# An antibody Fv against a glutaredoxin domain protein

The target is a glutaredoxin domain-containing protein from Aquificaceae, possibly a single domain of it. Its site spans two helical stretches and neighbouring loops, mixing charged side chains with hydrophobic patches.

Target sequence: MKFLLVTQEVCPRCDRAKKLLREVQREVPFEWEEVDMYEMLDTFTYLGIATTPVLLLEDEDEDYTEEHILFMGELPRKWRLKEIIESYIEKYAEPEREAV

Starting design: VH: QVQLQQSGAELVKPGASVKLSCKASGYRYSFIYINWVRQRPEQGLEWIGWIDLNNGDTQYNEKFKGKATLTTDTSSSTAYMQLSRLTSEDSAVYFCARSLGFTHLRYWGQGTLVTVSA VL: DIVMTQSPATLSVTPGDRVSLSCRASQSIDKDLHWYQQKSHESPRLLIKYASTLESGIPSRFSGSGSGSDFTLSINSVEPEDVGVYYCQNSFDVLLTFGAGTKLELK

Co-folded model of the target and the binder:
């Protein structure tokens, strides 16, 4: 399970987002990588996204929906970002076997 | 649903050591922190430290360095806490609890009573 | 280290009372503050995470507020089953600390 931060060059919000994700990663273990917006143009067009940064849950099949979007634009403060990331981990991690 | 099953009560003599266990089940992430919390009789909760169940990384409350040693057996999803050089002040209930990091403790074990008596 | 100070130490109430429990941090911890309930002979139970977010399955009579260094847990109509000790816990930075607890008891 990995998150994508979609960015563009000359983007102060993107720079702040990268710094914040590195800070949160010290406290909540998750994986993320930066992706240039131009690599995601079809996805942005399909979802109607017109801003950066965007924090996405990575989809292996690239079948992105609104539910993959954690946040668009300025990321929230550290406590809220921790809470959002935790909620996505809990919702989209592999199902628990004992729940059958 | 995450479940934490702790080992049974211990009655030990001063100067001895004891090794408590906490077996985790029902989790689906590769990163689970098992936290250990002490509660002495009629006292509050004291965080001892945590261990990453999958890679064995640890963080300790400075107060408990040298008293507690945290280890893990990844193949059985079990965390261990060894308490050394026991005194009557170590008599307490010891809980394990799960977190995803330095966050809230959502799932708790049932606690293990340790009684140190001459 | 961040010191968590809870007050009062003991609160005696009548069922139906509105009560508030205080937790103060020795420095700003933003909203990295969580509340637990511990009933006699039980493990602690998470009630509120991140100062104000109610944990799933917790009755709506519980609520949390605050940010920075001053936090409040409120019970808008106490029930007999709410008897127990309430702890706050900070998760700011890489250390976890608990307050000393507030004991809630019936008159």
């Amino acid at each position: 399970m990995k998150f994508l931060l979609v960015t563009q060059e000359v983007c102060p919000r993107c720079d702040r987002a990268k710094k914040l994700l590195r800070e949160v990663q010290r406290e909540v273990p998750f994986e993320w990588e930066e992706v240039d917006m131009y690599e995601m143009l079809d996805t942005f067009t399909y979802l109607g996204i017109a801003t950066t940064p965007v924090l996405l849950l990575e989809d292996e099949d690239e079948d992105y929906t609104e539910e993959h979007i954690l946040f668009m634009g300025e990321l929230p403060r550290k406590w809220r970002l921790k809470e959002i990331i935790e909620s996505y981990i809990e919702k989209y991690a592999e199902p628990e076997r004992e729940a059958v | 649903q995450v479940q934490l099953q702790q080992s049974g009560a211990e009655l030990v003599k001063p100067g001895a050591s004891v090794k408590l266990s906490c077996k985790a089940s029902g989790y689906r992430y590769s990163f689970i922190y098992i936290n250990w919390v002490r509660q002495r009789p009629e006292q509050g909760l004291e965080w001892i430290g945590w261990i990453d169940l999958n890679n064995g990384d640890t963080q300790y409350n400075e107060k408990f360095k040298g008293k507690a040693t945290l280890t893990t057996d990844t193949s059985s999803s079990t965390a261990y806490m060894q308490l050394s050089r026991l005194t009557s002040e170590d008599s307490a209930v010891y809980f394990c609890a799960r977190s995803l990091g330095f966050t809230h403790l959502r799932y708790w074990g049932q606690g293990t009573l340790v009684t140190v008596s001459a | 280290d961040i010191v968590m100070t809870q007050s009062p130490a003991t609160l005696s109430v009548t069922p139906g009372d509105r009560v508030s429990l205080s937790c103060r941090a020795s420095q700003s911890i933003d909203k990295d503050l969580h509340w637990y309930q511990q009933k006699s002979h039980e493990s602690p139970r998470l009630l509120i995470k991140y100062a104000s977010t109610l944990e799933s399955g917790i009755p709506s009579r519980f609520s949390g507020s605050g940010s920075g260094s001053d936090f409040t847990l409120s019970i808008n109509s106490v029930e007999p089953e709410d008897v127990g000790v309430y702890y706050c816990q900070n998760s700011f930075d890489v250390l976890l600390t608990f307050g000393a607890g507030t004991k809630l008891e019936l008159k």

All structures and outcomes here are computed, and none has been checked by experiment. Numbering is sequential along each chain, not by an antibody scheme. Binder residues are marked VH or VL, and unmarked residues are the target's.

At the start, VH CDR1 lies against Pro29 and Ile89, VH CDR3 meets Glu27, Glu86 and Glu90, and VL gathers around Trp79, Lys82 and Glu83. Each trial is made from and compared with the baseline, the best design so far.

## The VH loops and the acidic helix

Trial 1 puts threonine in place of VH Tyr29, isoleucine in place of VH Thr103, lysine in place of VH Arg106 and tyrosine in place of VL Lys49. Predicted binding is reduced. In the baseline, VH Thr103 rests on Glu86 and VH Arg106 pairs with Glu90, while the other two only graze the target. The variant cannot be placed reliably, so the cause is unresolved, and it is dropped.

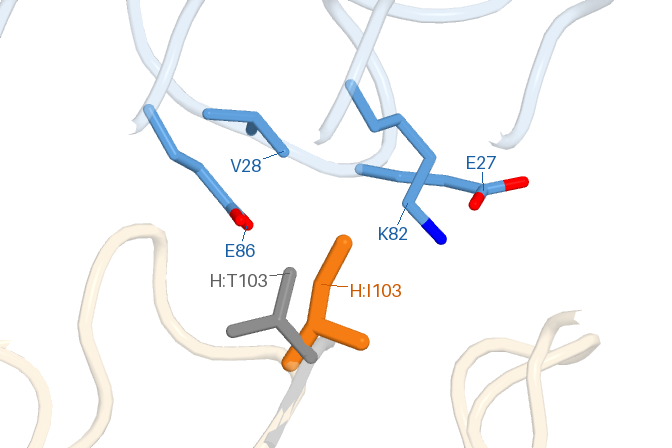
Isoleucine (orange) in place of VH Thr103 (gray), overlaid on the baseline pose, with target Glu27, Val28, Lys82 and Glu86 in blue. Each close-up shows one of several predicted models, with close polar atoms joined by dashes; the text counts only contacts that most of the models share.

Trial 2 has valine in place of VH Gly26 and tyrosine in place of VH Leu100. The predicted effect is negative, and the baseline stays. The glycine has no lasting contact, but the leucine sits against Glu86. A rigid ring may fit poorly there, though the variant's uncertain pose leaves either replacement suspect.

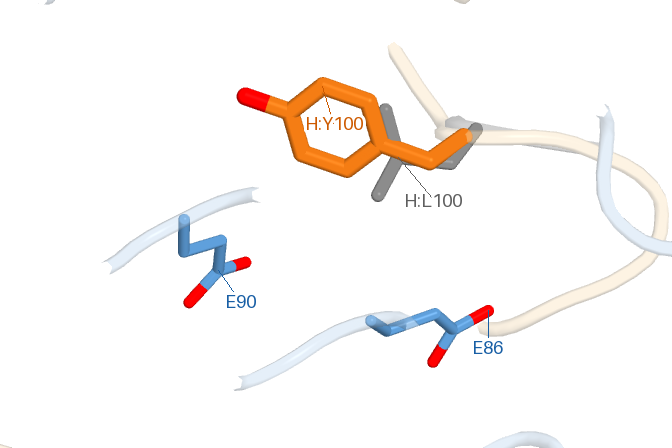
Tyrosine in place of VH Leu100, beside Glu86 and Glu90.

Trial 3 introduces lysine in place of VH Arg28, phenylalanine in place of VH Tyr33, threonine in place of VH Arg98 and methionine in place of VL Tyr50. By the model, this design is less likely to bind, and it is set aside. VL Tyr50 lies across Trp79, Lys82 and Glu83 and hydrogen-bonds to Glu86. Methionine lacks both its ring and its hydroxyl, but with no dependable pose, that is only one possible cause.

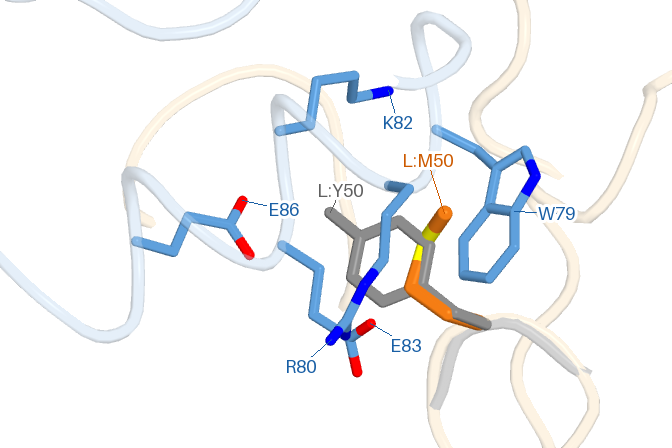
Methionine in place of VL Tyr50, overlaid on the baseline pose near Trp79, Lys82, Glu83 and Glu86.

## Around Glu27, Pro29 and Glu86

Trial 4 tests tryptophan in place of VH Phe31 and glycine in place of VL Asp93. Predicted binding is essentially unchanged. The larger ring keeps Pro29 and trades Ile89 for Phe30 and Glu31. Glycine removes a negative charge near Glu27, while VH Arg106 now sits near the similarly charged Arg97. These shifts may cancel, and neither replacement is kept.

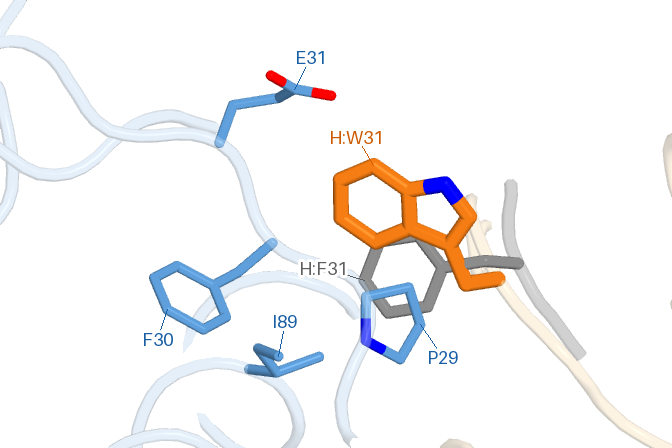
Tryptophan in place of VH Phe31, with Pro29, Phe30, Glu31 and Ile89.

Trial 5, tryptophan in place of VH Phe102, has a roughly neutral predicted effect. Either ring lies against Glu27, and the backbone hydrogen bond to that residue persists. Elsewhere, VH Tyr29 gains hydrogen bonding to Glu90 and VH Phe31 leaves Ile89. The baseline stands.

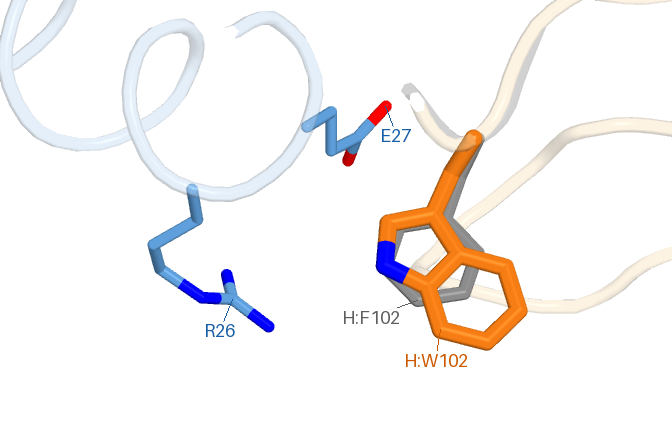
Tryptophan in place of VH Phe102, next to Arg26 and Glu27.

Trial 6 combines isoleucine in place of VH Thr103 with tyrosine in place of VH His104. The pair is predicted to destabilize the complex and is discarded. The threonine contacts Glu86 and the histidine brushes it. Added bulk could crowd this spot, but there is no reliable pose to confirm it.

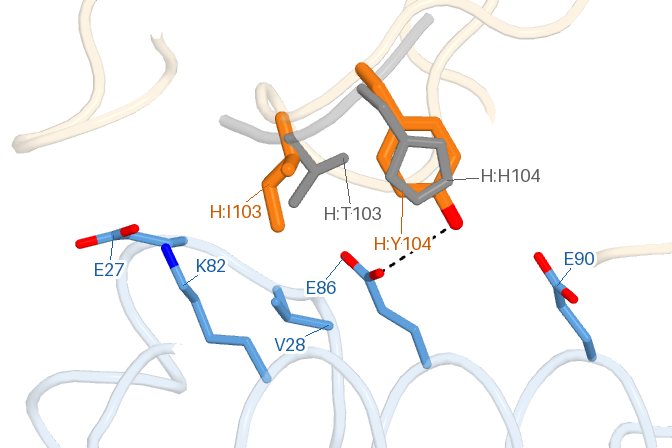
Isoleucine and tyrosine in place of VH Thr103 and VH His104, near Glu27, Lys82, Glu86 and Glu90.

Trial 7 puts asparagine in place of VH Arg28 and tyrosine in place of VH Phe31. Predicted binding is improved, and both enter the baseline. VH Asn28 gives up the arginine's salt bridge to Glu96 and settles against Ala93 and Glu94. VH Tyr31 keeps Ile89 and exchanges Pro29 for Ala93, while the VH Phe102 backbone gains a hydrogen bond to Lys82. A closer fit at the helix end may explain the joint result.

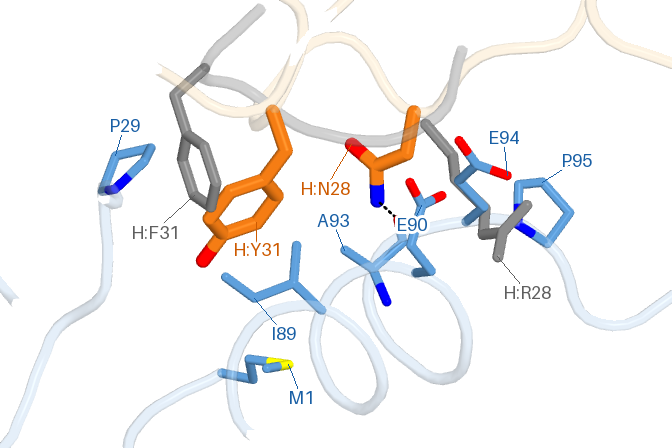
Asparagine and tyrosine in place of VH Arg28 and VH Phe31, with Pro29, Ile89, Ala93 and Glu94.

## VH CDR3 along the helices

Trial 8 isolates lysine in place of VH Arg106. The model finds it about as likely to bind as the baseline, which keeps arginine. The salt bridge to Glu90 disappears and lysine finds no steady partner, suggesting that this bridge contributes little here.

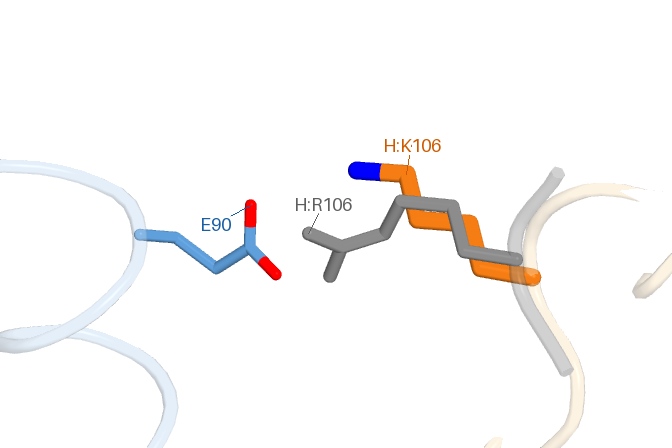
Lysine in place of VH Arg106, near Glu90.

Trial 9, with isoleucine in place of VH Leu100, brings neither a predicted gain nor a loss. Both isomers cover Glu86, Ile89 and Glu90, and isoleucine also reaches Pro29. Either aliphatic shape seems to suit this surface, which includes the glutamates' carbon stems. Leucine stays.

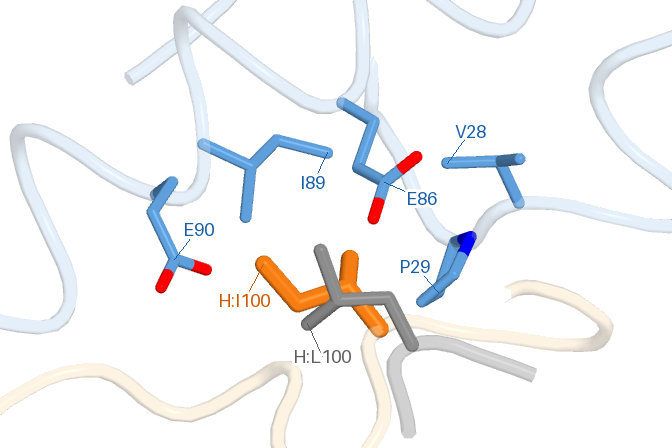
Isoleucine in place of VH Leu100, among Pro29, Glu86, Ile89 and Glu90.

Trial 10 pairs tryptophan in place of VH Phe102 with alanine in place of VL Val94. The result is a predicted gain, and both carry forward. Tryptophan retains the backbone hydrogen bonds to Glu27 and Lys82 and adds packing against Glu27. Alanine drops a faint contact with Arg26, VL Asp93 loses both its Arg26 salt bridge and its closeness to Glu27, and VH Tyr33 leaves Pro29. Better packing and less repulsion may both help, though tryptophan alone is neutral on the earlier baseline.

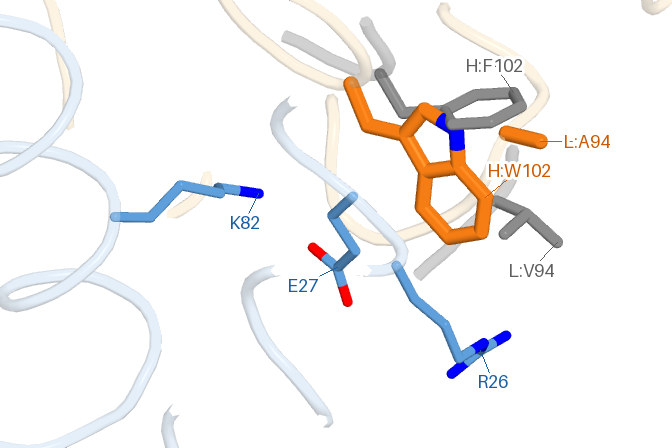
Tryptophan in place of VH Phe102 and alanine in place of VL Val94, with Arg26, Glu27 and Lys82.

Trial 11 brings asparagine in place of VH Arg98 and valine in place of VH Thr103. Predicted binding is sharply reduced, so the baseline holds. There, the arginine forms a salt bridge with Glu90 and the threonine hydrogen-bonds to Glu86. The variant has no trustworthy pose, but removing a positive charge and a hydroxyl plausibly deprives these glutamates of partners.

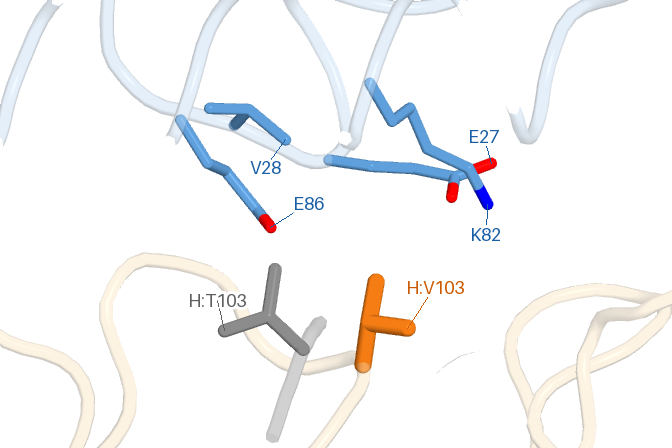
Valine in place of VH Thr103, near Glu27, Val28, Lys82 and Glu86.

## VH CDR1 and the target's loops

Trial 12 sets phenylalanine in place of VH Ile32. It is predicted to stabilize the complex and joins the baseline. Neither side chain steadily touches the target, so the effect is probably indirect, perhaps through the shape of the loop. VH Tyr29 now hydrogen-bonds to the Pro29 backbone and rests on Ile89, while VH Tyr31 swaps a hydrogen bond to the Met1 backbone for one to Glu31.

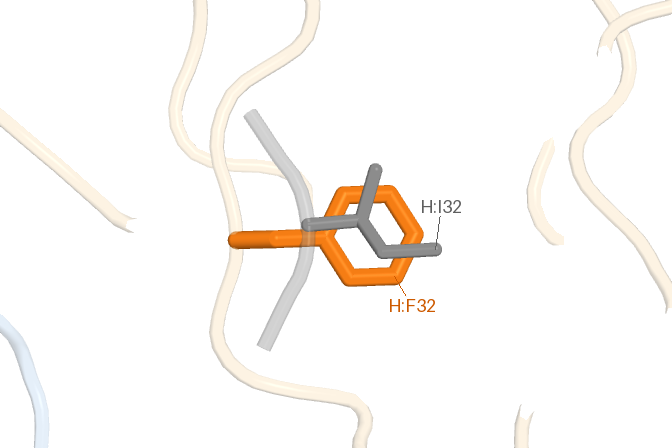
Phenylalanine in place of VH Ile32, with no target residue near enough to draw.

Trial 13 has tryptophan in place of VH Tyr27, aspartate in place of VH Tyr29, phenylalanine in place of VH Leu100 and tryptophan in place of VL Tyr50. A large predicted loss follows, and none is kept. The old residues contact Ala93, Pro29, Ile89 and Trp79 respectively, among others, so much of the interface changes at once. Larger rings and a new acid near an acidic surface could each hurt, but the variant's pose is too uncertain to say.

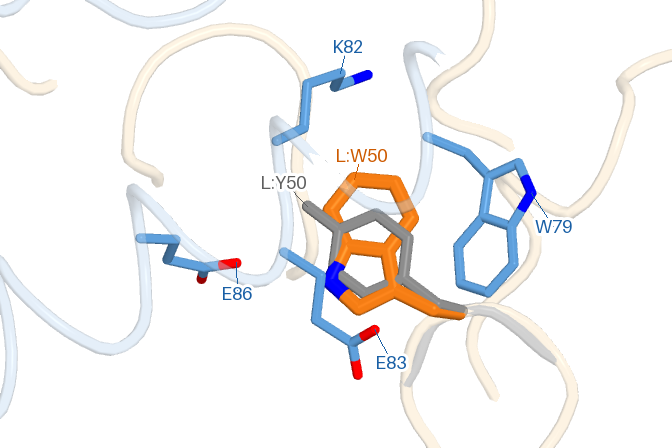
Tryptophan in place of VL Tyr50, overlaid on the baseline pose with Trp79, Lys82, Glu83 and Glu86.

Trial 14 uses histidine in place of VH Tyr31 and asparagine in place of VH Arg106. The predicted effect is negative, leaving the baseline as it is. Histidine keeps Pro29 but loses the packing and hydrogen bond with Glu31. Asparagine holds Glu90 by a hydrogen bond instead of packing and a salt bridge. Shorter reach at either position may be responsible.

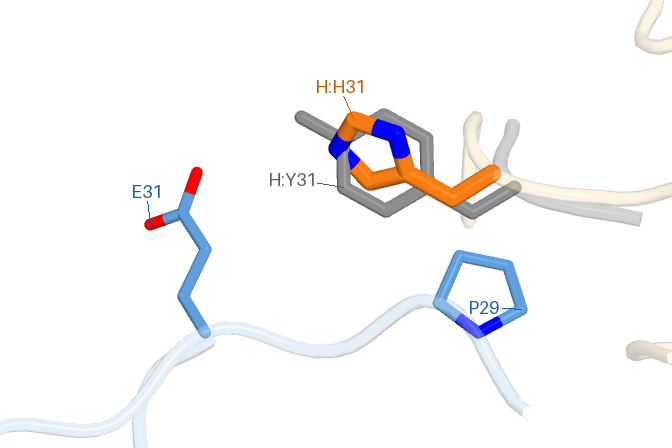
Histidine in place of VH Tyr31, beside Pro29 and Glu31.

Trial 15, isoleucine in place of VH Gly26, makes the design far less likely to bind, by the model. The glycine's backbone hydrogen bond to Glu96 gives way to packing against Arg97 and Glu98, and VH Tyr29 loses its bond to the Pro29 backbone. Glycine, which stays, may permit a loop shape that branched side chains resist, consistent with valine in trial 2.

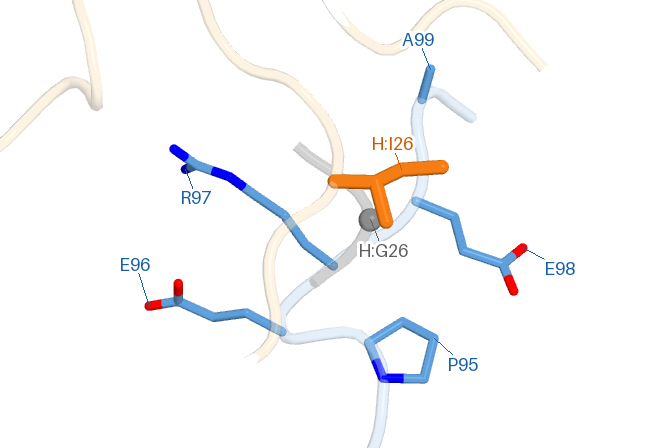
Isoleucine in place of VH Gly26, along the stretch from Pro95 to Ala99.

## The charged surface from Lys82 to Glu94

Trial 16 introduces tryptophan in place of VH Tyr27, isoleucine in place of VH His104, glutamate in place of VL Asp32 and arginine in place of VL Lys49. The predicted effect is positive, and all four are adopted. VL Arg49 forms a new salt bridge with Glu83. VL Glu32 keeps the Lys82 bridge and adds packing against Trp79 and Lys82, despite approaching Glu27. The reach of these longer side chains may help, though no replacement is isolated.

Meanwhile, VH Ile104 touches Glu86 without histidine's hydrogen bond, VH Trp27 only skims Ala93 and nearby residues, and VH Tyr31 loses its Glu31 bond. VH Val2 and VH Tyr107 pick up Glu94, and VH Asn28 bonds backbone to backbone with Ala93.

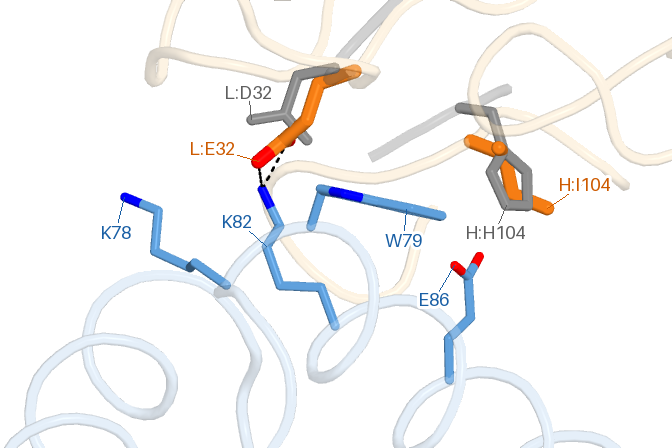
Glutamate in place of VL Asp32 and isoleucine in place of VH His104, with Lys78, Trp79, Lys82 and Glu86.

Trial 17 tests lysine in place of VH Arg106 and aspartate in place of VH Tyr107. Predicted binding is reduced, and neither is retained. Lysine preserves the Glu90 bridge but nears the positive Arg97, while aspartate loses tyrosine's hydrogen bond to Glu94. New salt bridges form elsewhere, yet VH Arg98 leaves Glu90 and the contacts just gained by VH Val2 and VH Asn28 vanish. Since lysine is neutral in trial 8, aspartate is the likelier cause, although the baseline differs.

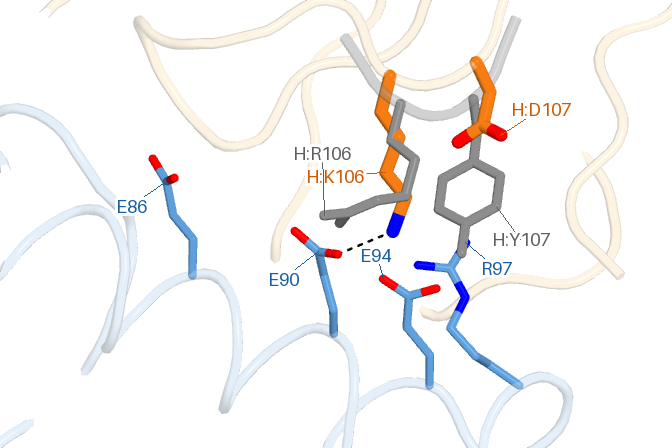
Lysine and aspartate in place of VH Arg106 and VH Tyr107, near Glu86, Glu90, Glu94 and Arg97.

## The whole interface

The best design is that of trial 16, which the model finds far more likely to bind than the start, with a confidently predicted interface. It carries VH Trp27, Asn28, Tyr31, Phe32, Trp102 and Ile104, together with VL Glu32, Arg49 and Ala94.

Final design: VH: QVQLQQSGAELVKPGASVKLSCKASGWNYSYFYINWVRQRPEQGLEWIGWIDLNNGDTQYNEKFKGKATLTTDTSSSTAYMQLSRLTSEDSAVYFCARSLGWTILRYWGQGTLVTVSA VL: DIVMTQSPATLSVTPGDRVSLSCRASQSIDKELHWYQQKSHESPRLLIRYASTLESGIPSRFSGSGSGSDFTLSINSVEPEDVGVYYCQNSFDALLTFGAGTKLELK

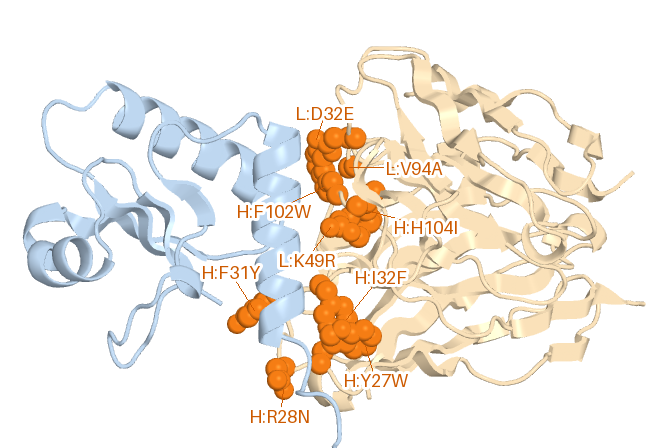
The final complex, with the target pale blue, the binder pale orange and side chains that differ from the start as orange spheres.

The predictions favor charged or polar partners along the target's helix: VH Arg98 for Glu90, VL Arg49 for Glu83, acids at VL 30 and 32 for Arg77 and Lys82, and hydroxyl-bearing VH Thr103 and VL Tyr50 at Glu86. For packing, they favor leucine or isoleucine at VH 100, an aromatic ring at VH 102 against Glu27, and VL Tyr50 against Trp79. In VH CDR1, they favor asparagine at 28 and tyrosines at 29 and 31 over Pro29, Ile89 and Ala93, apparently supported by VH Gly26 and VH Phe32.

The clearest thing to avoid is a branched side chain at VH 26. Aromatic rings at VH 100, nonpolar residues at VH 103, aspartate at VH 29 or 107, and replacement of VH Arg98 or VL Tyr50 also accompany predicted losses, though only ever in combination with other changes.